User: What surface of the Actinomycetes methylated-DNA–protein-cysteine methyltransferase does this nanobody cover?

Target: MTLVRTVLDAPAPIGALTLGVTETGLAVVAFGRRPEVVERAAARLGESLADGDGGAAAAQLTEYLAGTRRVFDVPLDWSLTAGSQRRVLETLYDTVPFGATATYGQLAARSGLGRAHTAARGVGSIMGSNPLPVVVPCHRVLGSDTLGGFGGGRATKEWLLALEGVLTPALDLGPL

Starting nanobody: EVQLVESGGGLVQAGGSLRLSCVASGIDDISFVMAWYRQPPGNERDWVATIVNEVTFYADSVKGRFTVSRDNAKNTLYLQMNSLEPEDTATYYCWDVGRHIWGQGTLVTVSS

A model of the two together, with the target as the first chain:
Amino acid sequence: MTLVRTVLDAPAPIGALTLGVTETGLAVVAFGRRPEVVERAAARLGESLADGDGGAAAAQLTEYLAGTRRVFDVPLDWSLTAGSQRRVLETLYDTVPFGATATYGQLAARSGLGRAHTAARGVGSIMGSNPLPVVVPCHRVLGSDTLGGFGGGRATKEWLLALEGVLTPALDLGPL
Amino acid sequence: EVQLVESGGGLVQAGGSLRLSCVASGIDDISFVMAWYRQPPGNERDWVATIVNEVTFYADSVKGRFTVSRDNAKNTLYLQMNSLEPEDTATYYCWDVGRHIWGQGTLVTVSS
Repeated sequence: MTLVRTVLDAPAPIGALTLGVTETGLAVVAFGRRPEVVERAAARLGESLADGDGGAAAAQLTEYLAGTRRVFDVPLDWSLTAGSQRRVLETLYDTVPFGATATYGQLAARSGLGRAHTAARGVGSIMGSNPLPVVVPCHRVLGSDTLGGFGGGRATKEWLLALEGVLTPALDLGPL
Repeated sequence: EVQLVESGGGLVQAGGSLRLSCVASGIDDISFVMAWYRQPPGNERDWVATIVNEVTFYADSVKGRFTVSRDNAKNTLYLQMNSLEPEDTATYYCWDVGRHIWGQGTLVTVSS
């Protein structure tokens, strides 16, 4: 199988996304012009790497970032995820739609990790390792009183939430 | 037929102010995501500001000096530019991100 890499232009401040698509579906998204992230993904999957267009995944991400799409219906390739990480990410994908949010604790409980503080911290770590941000919506996961962290940076999280109608100017971004 | 027309550019001395307008025709409302870009002479287009509904984002070089706003009743996007510097000299472009339509641009020249 081949992992097809493409760079998708996005409105600033996001600027760009780098995608990796397999025959199964969208497998990796990185913020910025980050071809090395997709190279590492190909090595982890034992797949060939090629440059090309991103097909329906690139088109739908373009529409979403422009504010004209709310729901993705492209196939996902979950092969870069495993174990409880995959379970949490699938729960997030299935249960937190466009314009909604969840806390780290809520997602932990929904994913069967329990309600202890260690479970919520585990979800936070999983959000940081999400290989499919934007489409698997880790930007929608917040702290109880804070915006929480985000791998793409604070401005990108704030922008994605604004795009979805979440009132980000009133949110405390908290320490990064 | 949808068109974006920028206006309000011109020659201004350093330290001065200008307000740019971008008026849309052929549509009921400008898109949820709108942006300003600028192209300095002989250079590529640089991002200036983005507005997502009412939430604004700015390039570091213009933060605190420029303000983007929208008036949906008039189908108009604005850029208030204060404390202008010679480095702000450029053709300024409005972008309706949702429709993927650019305006034709308005020239701003800031003299010393």

Reply: It covers a largely nonpolar patch formed by the target's Pro11–Ala12–Pro13 loop, a helix end at Ala66, and a helix carrying Glu158, Trp159, Ala162 and Leu163. Residues are numbered sequentially, without an antibody scheme. All structures here are models, and the effects on binding are computed from them rather than measured.

User: What does the nanobody mutation Phe32Pro do in CDR1?

Reply: It is predicted to improve binding. Phe32 rests on the target's Leu163, whereas proline lies against Gly67. Proline restricts the backbone, so it may favor a suitable loop shape. This design becomes the parent, the basis for further mutations and comparisons.

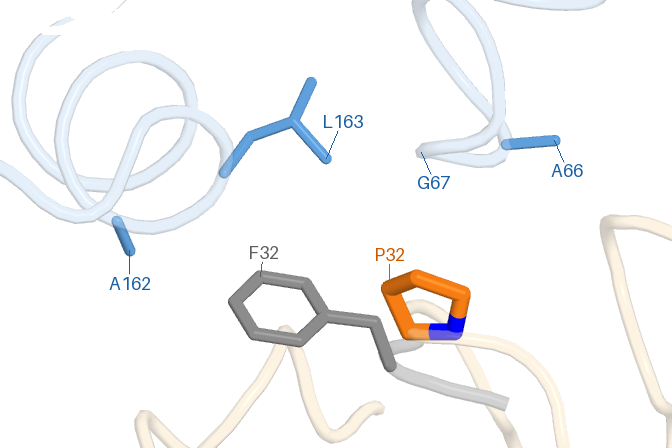
Phe32Pro near the target's Gly67 and Leu163, with the old side chain gray, the new one orange and target residues blue. Only one of the repeated predictions is pictured each time, with dashes for its possible hydrogen bonds; the discussion ignores those that don't recur across predictions.

User: And His100Asn, in CDR3?

Reply: The predicted effect is positive, and the mutation is kept. Histidine only grazes the target's Thr62, and asparagine has no lasting contact. The binder's Val55 now reaches the target's Thr168, but the contacts offer no clear explanation.

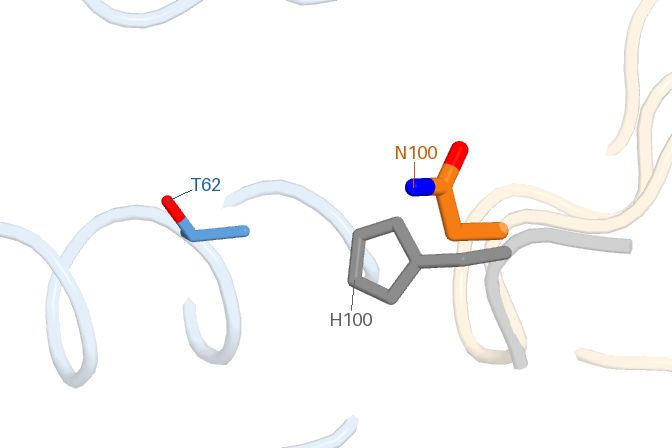
His100Asn beside the target's Thr62.

User: How does Gly98Tyr fare in the same loop?

Reply: It is predicted to bind worse, so glycine stays. Tyrosine presses against the target's Ala66 and Thr68, which glycine merely brushes, while the binder's Val55 loses Thr168. The ring may shift the nanobody, or the loop may need glycine's flexibility.

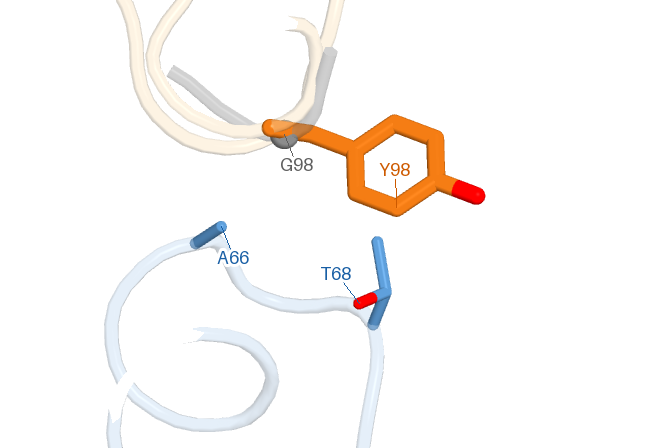
Gly98Tyr with the target's Ala66 and Thr68.

User: What about Val52Asn with Thr56Ala, in CDR2?

Reply: The pair is predicted to impair binding and is dropped. Asn52 keeps valine's contacts with the target's Trp159, Ala162 and Leu163, adding a hydrogen bond to the Trp159 backbone. Neither residue at 56 has a steady contact. Elsewhere, Thr50, Val55 and Trp95 lose the target's Pro11, Thr168 and Ala10, respectively. Burying a polar amide may cost more than the bond repays, though this trial cannot separate the mutations.

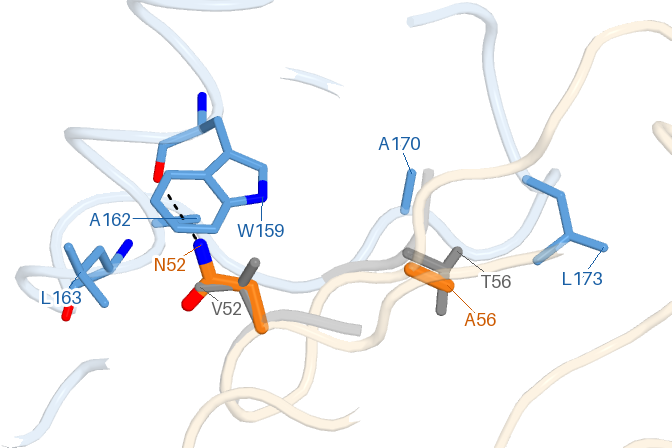
Val52Asn and Thr56Ala with target residues including Trp159, Ala162 and Leu163.

User: What happens with Phe57Asp, also in CDR2?

Reply: This variant is expected to be a much weaker binder, and the parent stands. Phe57 lies against the target's Pro13, Glu158 and Trp159; with aspartate, no reliable binding arrangement emerges. Swapping a broad nonpolar ring for a negative charge near Glu158 plausibly explains that.

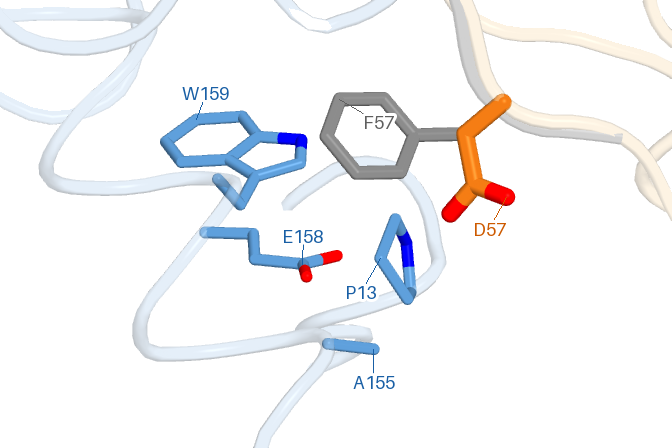
Phe57Asp laid onto the parent's pose, near the target's Pro13, Glu158 and Trp159.

User: And Val97Ala, in CDR3?

Reply: It is predicted to bind better and becomes the parent. Valine contacts the target's Pro11 and Ala66, while alanine only skims Ala66. The binder's Val33 gains Pro11, although Thr50, Val55 and Trp95 lose Pro11, Thr168 and Ala10, respectively. A smaller side chain may let its neighbors settle more comfortably.

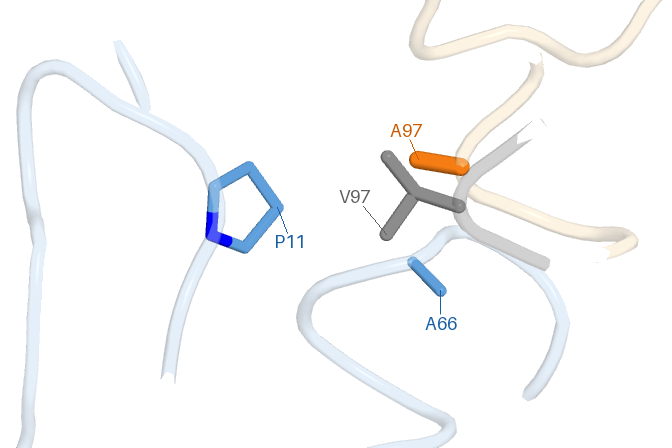
Val97Ala with the target's Pro11 and Ala66.

User: What comes of Val52Ala plus Asn53Asp, in CDR2?

Reply: The predicted effect is strongly negative, so neither is retained. In the parent, Val52 sits on the target's Trp159, Ala162 and Leu163, and Asn53 hydrogen-bonds to the backbone of Ala162 and Leu163. The variant has no dependable modelled pose. Alanine fills less space, and aspartate cannot donate hydrogen bonds as an amide does; either could matter.

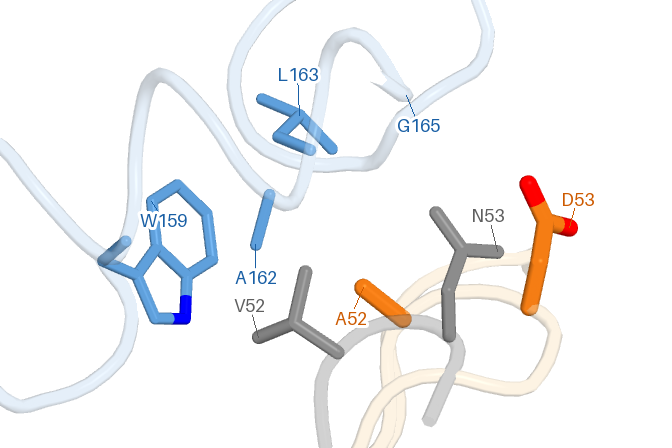
Val52Ala and Asn53Asp near the target's Trp159, Ala162 and Leu163.

User: How about Ala97Ile with Gly98Leu, in CDR3?

Reply: Together they are predicted to impair binding severely, and both are discarded. Replacing light touches, Ile97 meets the target's Ala10, Pro11 and Ala66, and Leu98 meets Glu63 and Ala66. Pro32 and Ala35 gain the target's Gly67 and Pro11, and Tyr37 bonds to the Ala12 backbone. Added contact need not mean better fit: the combined bulk may strain the loop.

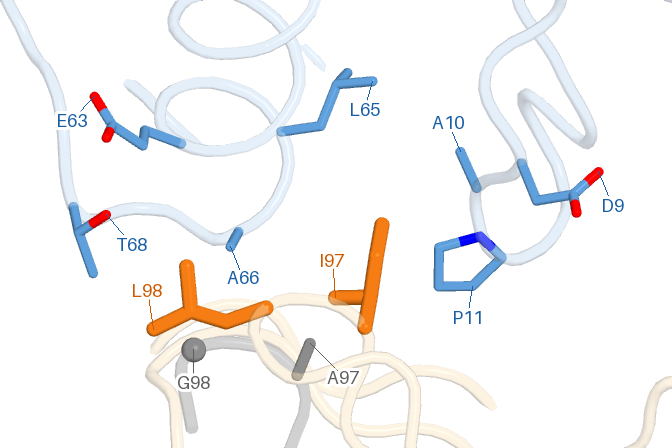
Ala97Ile and Gly98Leu with target residues including Pro11, Glu63 and Ala66.

User: What do Glu54Gly and Thr56Pro do in CDR2?

Reply: This design is expected to be a stronger binder and is the new parent. Glu54 has no stable contact, Gly54 brushes the target's Pro169, and neither residue at 56 engages the target. Between them, Val55 gains the target's Thr168 and Pro169. The pair may reshape the turn, but neither mutation can be credited alone.

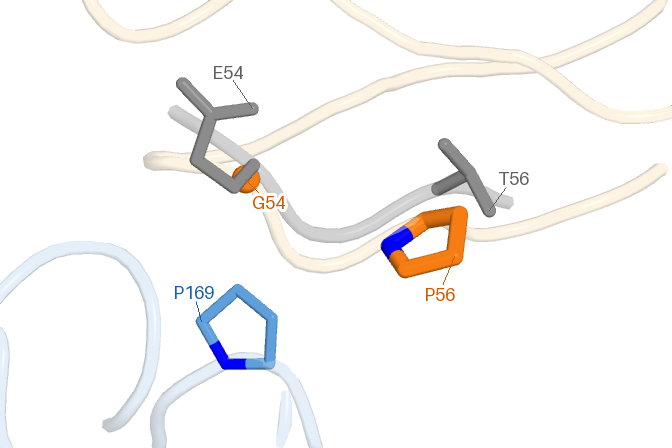
Glu54Gly and Thr56Pro near the target's Pro169.

User: And Trp95Asn, at the base of CDR3?

Reply: It is predicted to bind worse, so tryptophan remains. Trp95 lies against the target's Pro11, and asparagine makes no steady contact. Aromatic rings pair well with proline, and Phe57's new contact with the target's Ala162 apparently does not compensate.

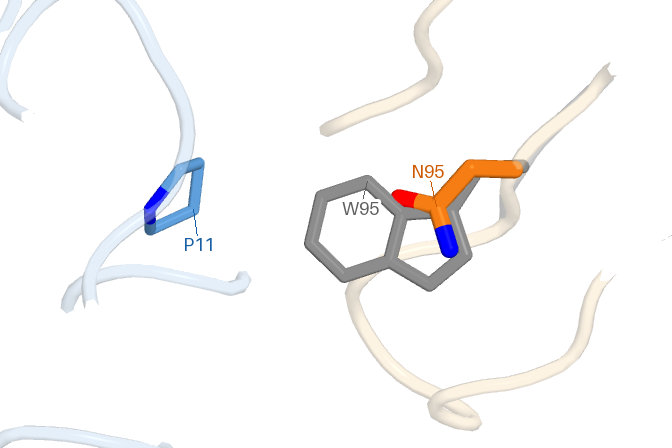
Trp95Asn beside the target's Pro11.

User: What does Gly54Asn do in CDR2?

Reply: The predicted effect is neutral, and the parent is unchanged. Asparagine sits more fully on the target's Pro169 than glycine does, but the binder's Val55 loses that contact, so the changes may cancel.

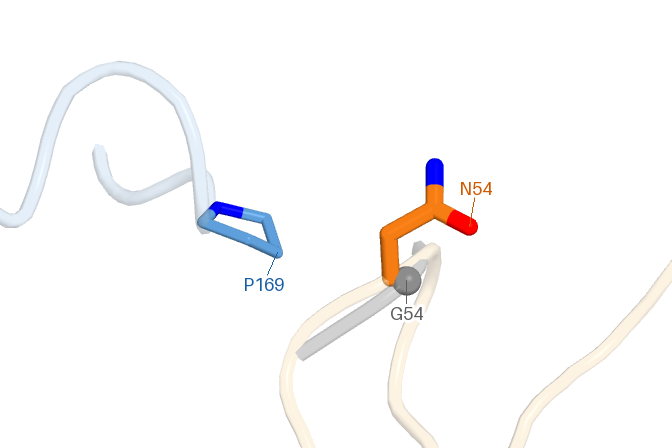
Gly54Asn beside the target's Pro169.

User: How do Val52Met and Phe57Val fare together in that loop?

Reply: The variant is predicted to bind far worse and is set aside. Val52 and Phe57 both contact the target's Trp159 in the parent, and without them no trustworthy pose appears. Both replacements are nonpolar, which suggests that shape matters, though their effects are not separable.

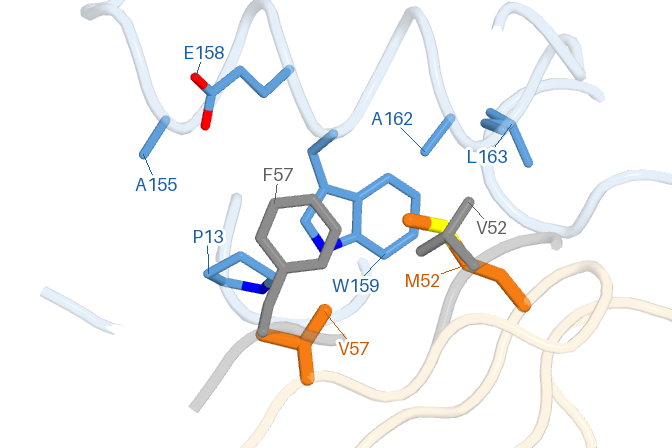
Val52Met and Phe57Val with target residues including Pro13, Trp159 and Leu163.

User: What about Thr50Phe, where CDR2 begins?

Reply: Its predicted effect is negative, so threonine stays. Phenylalanine trades a hydrogen bond to the target's Ala12 backbone for packing against Pro11 and Trp159. Phe57 gains the target's Ala162, but Val33 loses Pro11, and both Trp47 and Phe57 lose Pro13. The ring probably crowds its neighbors away from that loop.

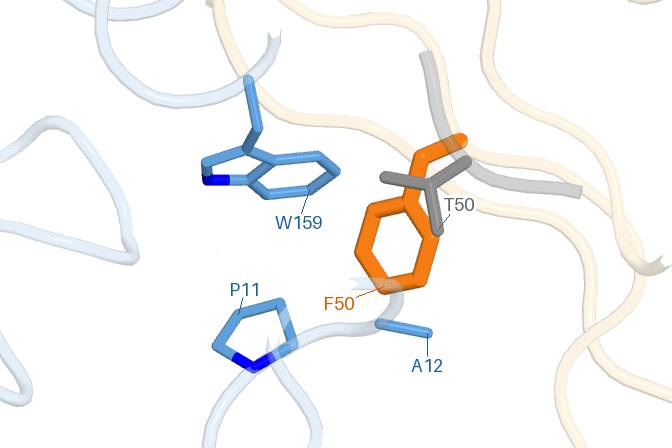
Thr50Phe with the target's Pro11, Ala12 and Trp159.

User: And Asn53Ser in CDR2, with Gly98Ile in CDR3?

Reply: The combination is expected to be a far weaker binder and is not kept. Serine loses Asn53's backbone hydrogen bonds, only grazing the target's Ala162, Leu163 and Pro169. Ile98 presses on the target's Ala66 and Thr68, and Phe57 gains Ala162. Lost bonds, bulk at 98, or both could be responsible.

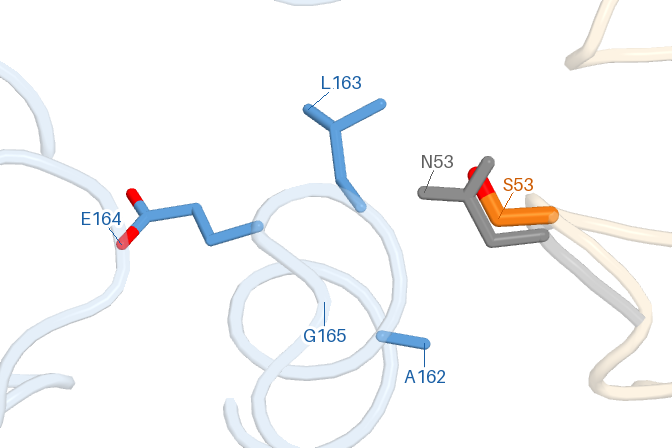
Asn53Ser near the target's Ala162 and Leu163.

User: What does Ser31Pro do in CDR1?

Reply: It is predicted to bind about as well as the parent, which stays. Neither residue holds a target contact, consistent with a peripheral position, although neighboring Pro32 regains the target's Gly67.

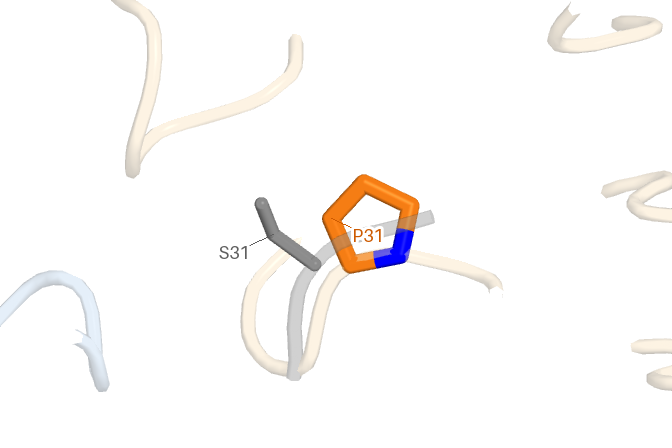
Ser31Pro, with no target residue close enough to draw.

User: And Val33Leu, in the same loop?

Reply: It is predicted to impair binding, so valine is retained. Leucine keeps the target's Ala66 and Trp159 but loses Pro11. Thr50's bond to the target's Ala12 disappears, and Phe57 loses Pro13 while gaining Ala162. The longer side chain may push that target loop away.

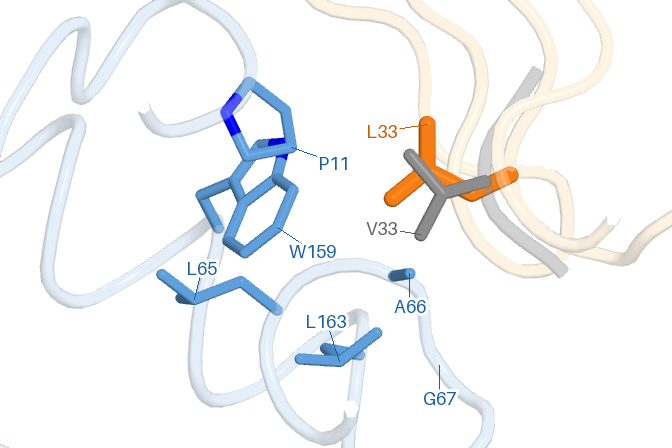
Val33Leu with target residues including Pro11, Ala66 and Trp159.

User: What happens with Phe57Ile, in CDR2?

Reply: The predicted effect is strongly negative, and phenylalanine stays. Isoleucine still touches the target's Pro13 and Trp159 but misses Glu158. Since aspartate also fares badly here, the site seems to need the ring's broad, flat surface, beyond nonpolar character alone.

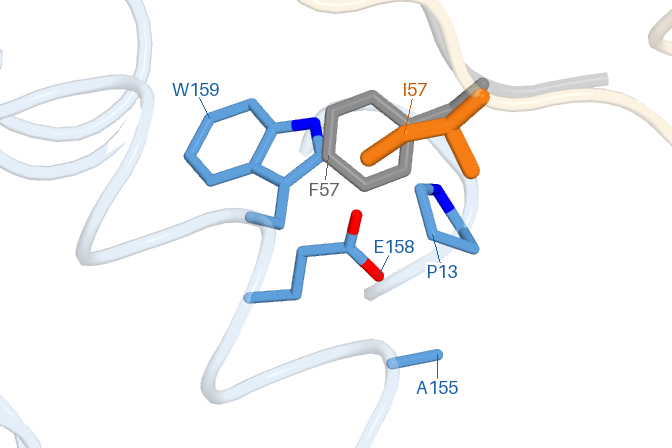
Phe57Ile with the target's Pro13, Glu158 and Trp159.

User: Which design is best overall?

Reply: The one carrying Phe32Pro, Glu54Gly, Thr56Pro, Val97Ala and His100Asn. It is predicted to bind far better than the start, with a confidently modelled interface.

Its sequence: EVQLVESGGGLVQAGGSLRLSCVASGIDDISPVMAWYRQPPGNERDWVATIVNGVPFYADSVKGRFTVSRDNAKNTLYLQMNSLEPEDTATYYCWDAGRNIWGQGTLVTVSS

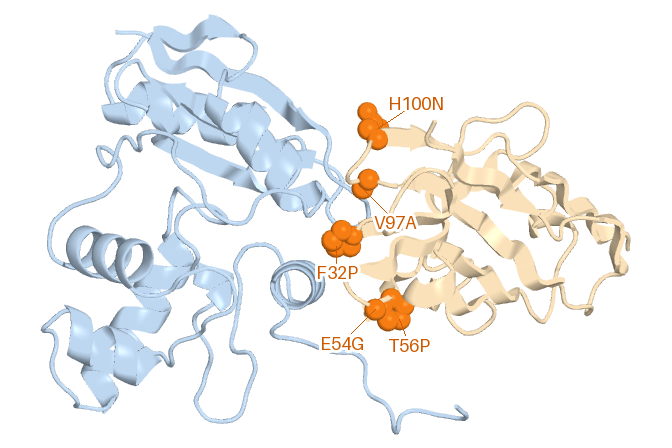
The whole final complex, with the target pale blue, the binder pale orange and side chains that differ from the start as orange spheres.

User: So what does this target want from a binder?

Reply: The predictions favor closely fitted nonpolar side chains around the target's Trp159: aromatic Phe57, compact Val33 and probably Val52, which changes only in paired mutations. The target's Pro11–Pro13 loop is served by Trp95 and the untested framework residue Trp47.

They also favor polar side chains facing the target's backbone: Thr50 at Ala12 and, on paired evidence, Asn53 at Ala162 and Leu163. Near the target's Ala66, small residues do best, with alanine at 97 and glycine at 98. Pro32, Asn100 and the Gly54–Pro56 pair help, perhaps through loop shape, with Val55 reaching the target's Thr168 and Pro169.

The predictions argue against losing the rings at 57 and 95, or adding bulk at 33, 50, 97 and 98, even where it creates new contacts.